The target is the anaerobic cobalt chelatase from Desulfovibrionaceae.

Target sequence: MGCGIVLAAHGSRHPGAMAALAAFGERLGREYPECAVAIARTVGRKHGGTEAFGGTRCVPEVLAAMAARGVTRVAVQSLHVVPGEGYHEMLAGLRRFLETGGRRMTFSVGAPLLASLADVDRVAGAVLAGLPSGRAPDEAVVVMGHGAPPPGAGFYEALREKLFRLDRLARFGAMPRERDAPCHDLEAILTDLSAQNIRAAWLLPFLTVAGAHACCDLAGEAPTSWRGRLEAAGIACRPHLSGLIEQPAMAAVWRDHLAIALARLPGALAPGA

Starting minibinder sequence: MSKLEEIKEEMIEKIKKNEKMRDVVDKLIDKGEKEVLFDVSSDEDLDLFADVVSYLFLAGYNVPRVDLVSPNKVYVEIR

All structures and binding outcomes described here came from computation, and none was measured in an experiment.

## Trial 1: I7H

The first edit, I7H in the binder's first helix, underperformed the starting design in silico. The isoleucine had rested against the target's P150, A153, G154 and E157, whereas histidine reached only G154. A branched hydrocarbon probably fits this largely nonpolar patch better than a flat, polar ring. The starting design remained the current lead.

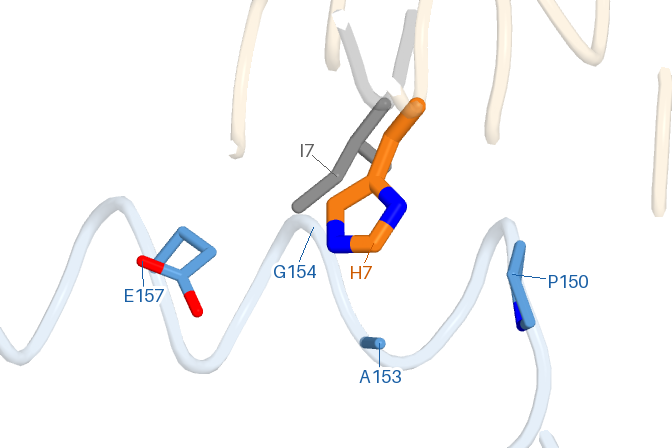
I7H beside target P150, A153, G154 and E157, with the old side chain in gray, the new one in orange and target residues in blue. Each close-up shows one of several predicted models, with close polar atoms joined by dashes; a bond that most other predictions lack is treated as absent in the text.

## Trial 2: P71A

P71A, in a binder loop, was predicted to be helpful and was carried forward. Like the proline, alanine hydrogen-bonded through its backbone to the target's R95 and lay against L98 and E99. These unchanged contacts do not explain the gain, though removing the proline ring may have let the loop settle more comfortably.

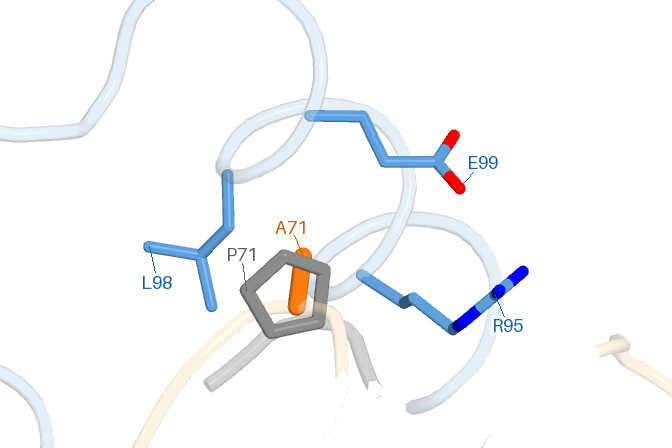
P71A with target R95, L98 and E99.

## Trial 3: K3R and R65L

With K3R in the first helix and R65L in the second strand, the binder underperformed the current lead by a wide margin in silico. Position 3 still touched the target's E157. At position 65, an arginine uncomfortably near the target's R264 gave way to a leucine that packed against it. Removing a like-charge pairing looks sensible, so the contacts offer no explanation for the drop. Both edits were discarded.

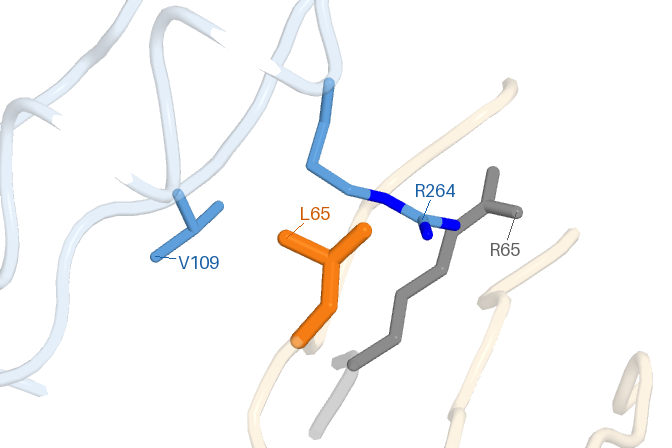
R65L with target V109 and R264.

## Trial 4: A50I and F57Q

A50I and F57Q, both in the binder's third helix, were together predicted to be helpful and gave a new current lead. The small A50 had only grazed the target's H88 and L91, while isoleucine packed against both and against Y87, plausibly filling spare room. Glutamine at 57 kept the phenylalanine's contacts with target A115 and F155, lost S116 and added a hydrogen bond to the A115 backbone.

The binder's D67 also gained contact with a target strand, at S108 and the V109 backbone. Neither edit was tried alone, so the credit belongs to the pair.

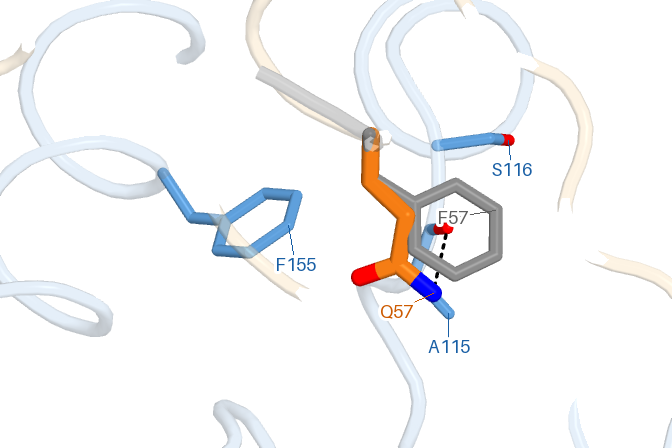
F57Q with target A115, S116 and F155.

## Trial 5: L46I

L46I, in the third helix, was predicted to be harmless but brought no gain, so it was not kept. Both side chains lay against the target's H88, L91 and A92. They are equal in size and similarly hydrophobic, and this surface seemed indifferent to where the chain branched.

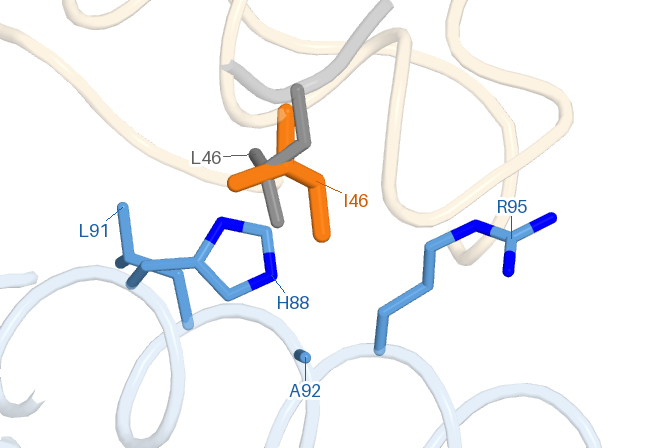
L46I with target H88, L91, A92 and R95.

## Trial 6: L4M, L46A and E77Q

The combination of L4M, L46A and E77Q performed about as well as the current lead in silico and was set aside. In the first helix, the longer, flexible methionine extended the reach of position 4 from the target's G154 to E157 and A158. Alanine at 46 gave up H88, L91 and A92 and touched R95 instead. Position 77, in the third strand, had no lasting target contact either way. Gains and losses may have cancelled, or these side chains may have mattered little.

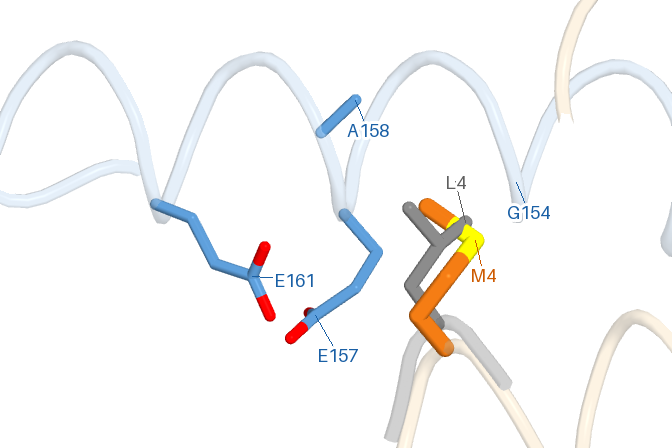
L4M with target G154, E157, A158 and E161.

## Trial 7: L46Q and L68M

Pairing L46Q with L68M, in the second strand, was predicted to be neutral, and the current lead stood. Glutamine still packed against the target's L91 and A92, and it formed hydrogen bonds to R95 and the backbones of H88 and A92. Methionine kept the leucine's contacts with L91, L94 and R95 and added L98. Extra contacts need not improve a design: a polar group sheds water to make its hydrogen bonds, which may have offset their value here.

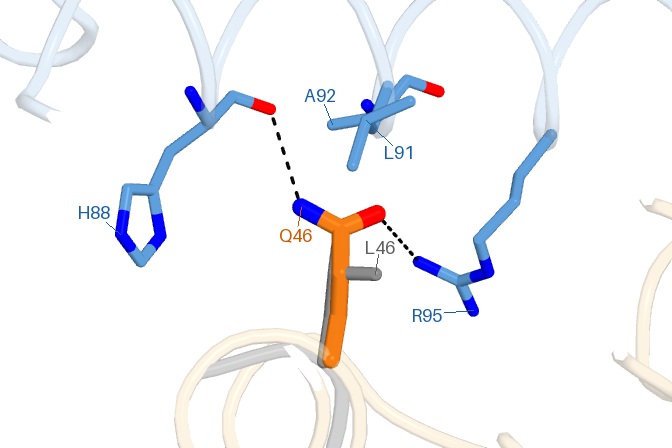
L46Q with target H88, L91, A92 and R95.

## Trial 8: L58P

L58P, late in the third helix, was predicted to be very harmful and was rejected. Leucine had covered the target's G154 and F155, but proline held no consistent contact. Elsewhere, the binder's I7 lost target E157, M11 lost P151, and D51 replaced D47 in hydrogen bonding to H88. Proline lacks the backbone NH that a helix relies on, so the edit probably disturbed the helix as well as removing a hydrophobic contact.

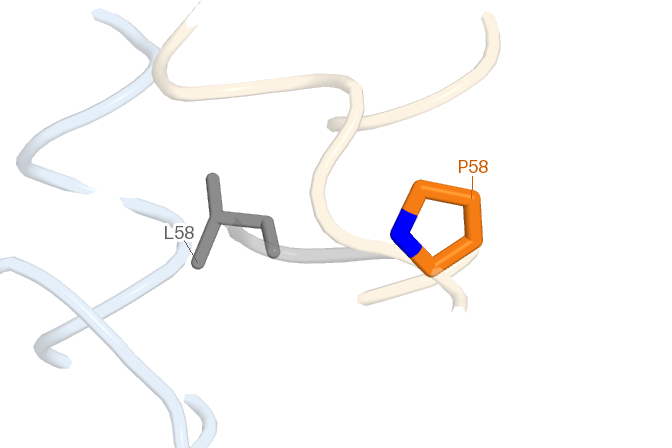
L58P, with the old binder laid onto the new pose and no target residue near enough to be drawn.

## Trial 9: D51E, S54A and S70N

D51E, S54A and S70N together made no appreciable difference in silico, and none was retained. In the third helix, D51 had brushed the target's P151, and the longer glutamate brushed P150 instead. Alanine at 54 sat against P151 as serine had, suggesting that the hydroxyl was dispensable. Position 70, in the second strand, stayed at the fringe of target L98.

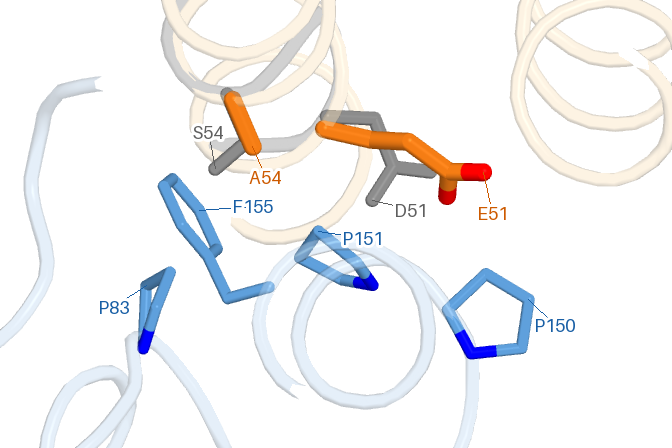
S54A and D51E with target P83, P150, P151 and F155.

## Trial 10: M11L

M11L, in the first helix, matched the current lead in silico without displacing it. Leucine lay against the target's P150 and P151 just as methionine had. Proline rings offer a nonpolar surface, and either hydrophobic side chain appeared able to cover it.

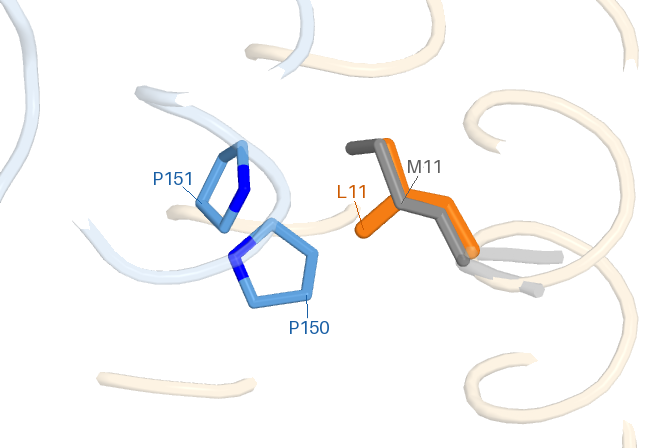
M11L with target P150 and P151.

## Trial 11: D51V

D51V was predicted to be harmless, with no benefit, and was left behind. Valine, like aspartate, made only glancing contact with the target's P151. Trading a charge for a hydrophobic group probably achieved little because the side chain hardly engaged the target.

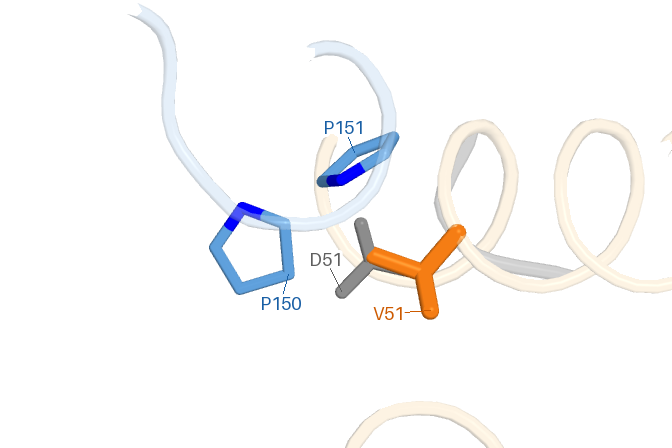
D51V with target P150 and P151.

## Trial 12: R22K, Q57R and L68V

A design carrying R22K, Q57R and L68V outperformed the current lead in silico and took its place. Position 22, in the second helix, stayed clear of the target. Arginine at 57 still touched target A115 but gave up the backbone hydrogen bond and F155. The smaller valine at 68 kept L91, L94 and R95, and its branched shape generally suits a strand.

The new contacts appeared in the first helix, where the binder's K3 formed a salt bridge with target D185 and L4 gained E157 and E161. Meanwhile, I7 lost target P150 and S54 lost P151. A small shift in how the binder sat may explain the improvement, but no single edit can be credited.

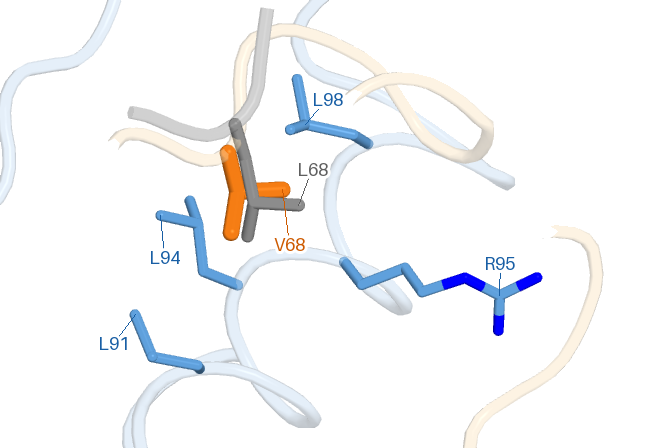
L68V with target L91, L94, R95 and L98.

## Trial 13: E10R, R57W and L58A

E10R, R57W and L58A were predicted to be harmful as a set and were dropped. In the first helix, position 10 lost its faint contact with the target's P150. Tryptophan at 57 spread across P83, A111, P112, A115 and F155 and hydrogen-bonded to the A115 backbone. Next door, alanine lost the leucine's hold on G154 and F155, only skimming F155 and L117.

The binder's K3 also lost its salt bridge, and L4 left target E157 and A158. The tryptophan's broad footprint may not have compensated for these losses, or its bulk may have helped cause them.

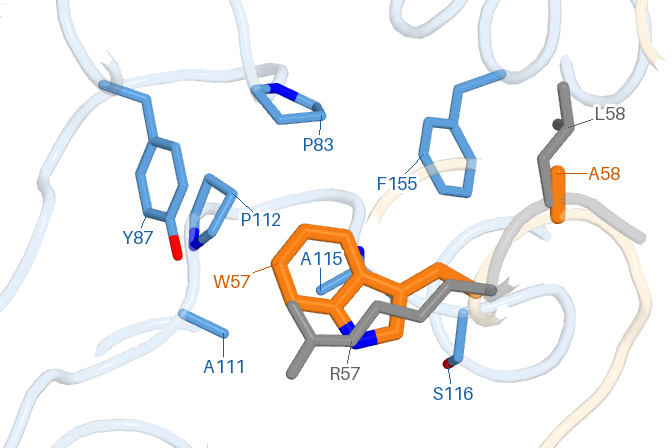
R57W and L58A with target P83, Y87, A111, P112, A115, S116 and F155.

## Trial 14: L46F and R65E

L46F with R65E underperformed in silico, leaving the current lead in place. Phenylalanine touched the same target residues as leucine now did: L91, A92 and R95. Glutamate at 65 might have been expected to pair with the target's R264, but it instead hydrogen-bonded to Y87 and lay against V109 and A111. The binder also lost the S41 backbone hydrogen bond to target R95 and the D43 salt bridge to R96. Either edit could have loosened those polar links.

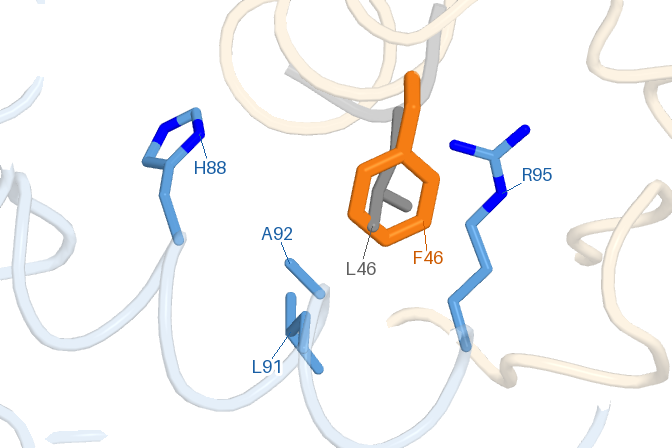
L46F with target H88, L91, A92 and R95.

## Trial 15: I50Y and D67H

I50Y and D67H were jointly predicted to be harmful, and neither was adopted. Tyrosine kept the target's L91 but lost Y87 and H88, perhaps because its ring was too large for the space isoleucine had filled. In the second strand, D67 had touched target S108, hydrogen-bonded to the V109 backbone and formed a salt bridge with R264. Histidine, lacking the negative charge, kept none of this and only brushed F107. Both losses are plausible causes.

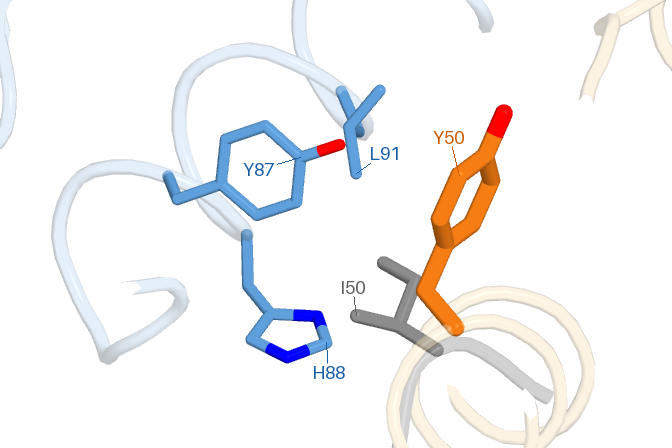
I50Y with target Y87, H88 and L91.

## Trial 16: N72W

The loop edit N72W left the predicted outcome essentially unchanged and was not kept. Asparagine had just reached the target's R95, and tryptophan made only marginal contact with R95 and E99. At this edge of the interface, a large ring apparently found nothing to settle into.

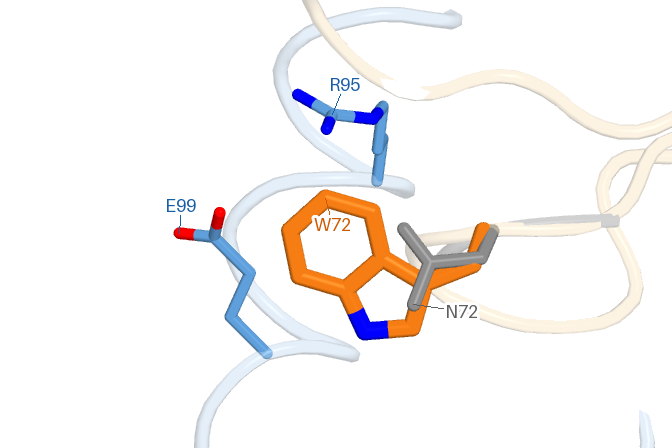
N72W with target R95 and E99.

## Trial 17: K3E, I50L and L58Y

K3E, I50L and L58Y together underperformed severely in silico and were discarded. Reversing the charge at position 3 removed the salt bridge to target D185 and put an acid beside E157. Leucine at 50 kept H88 and L91 but lost Y87, while tyrosine at 58 still lay against G154 and F155. The binder's L4 and I7 lost contacts too, consistent with charge repulsion or the bulkier tyrosine displacing the first helix. The individual contributions could not be separated.

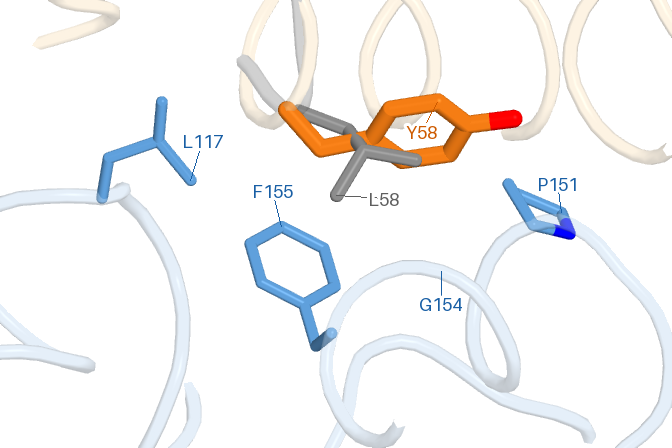
L58Y with target L117, P151, G154 and F155.

## The final design

The best design came from trial 12 and differed from the start by R22K, A50I, F57R, L68V and P71A. It far outperformed the starting design in silico, and its interface was predicted with confidence.

Final sequence: MSKLEEIKEEMIEKIKKNEKMKDVVDKLIDKGEKEVLFDVSSDEDLDLFIDVVSYLRLAGYNVPRVDVVSANKVYVEIR

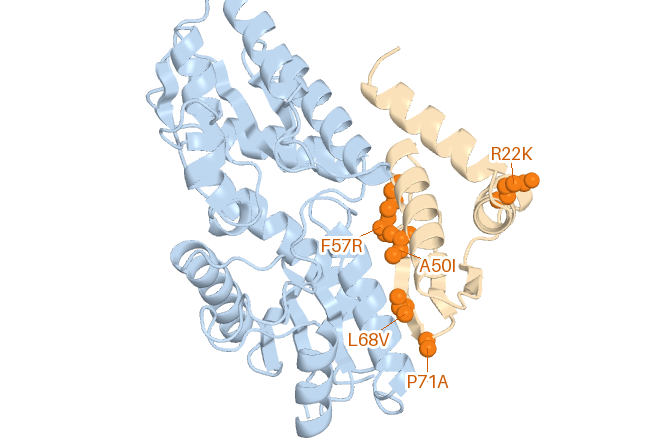
The final complex, with the target in pale blue, the binder in pale orange and side chains that differ from the start as orange spheres.

## What this target wants from a binder

The predictions favor moderately sized aliphatic side chains on two target patches. On the first, binder L4, I7, M11 and L58 covered the surface around P150, P151, G154 and F155. On the second, L46, I50 and V68 covered the helix running through Y87, H88, L91, L94 and R95, with a small A71 against L98 and E99. Evidence from single edits supports isoleucine over histidine at 7, leucine over proline at 58 and alanine over proline at 71. The preferences at 50 and 68 rest on combined edits.

Around these patches, the models favor complementary polar groups: binder K3 opposite target D185, D43 opposite R95 and R96, and D67 opposite R264 and the V109 backbone. Binder D47 and D51 hydrogen-bonded to target H88, while the backbone at 41, 64 and 71 engaged R95 or R264. Arginine at 57 was carried along without its own value being established. Positions 11, 51, 54 and 72 tolerated the replacements tried, as did 46 with isoleucine, alanine or glutamine.

The predictions argue most directly against histidine at 7 and proline at 58. More tentatively, they disfavor aromatic rings at 46 and 50, alanine or tyrosine at 58, and replacing K3 or D67. Even R65, despite its like-charged neighbor on the target, looks best left alone, since both designs that replaced it fared worse in silico, though each carried another edit.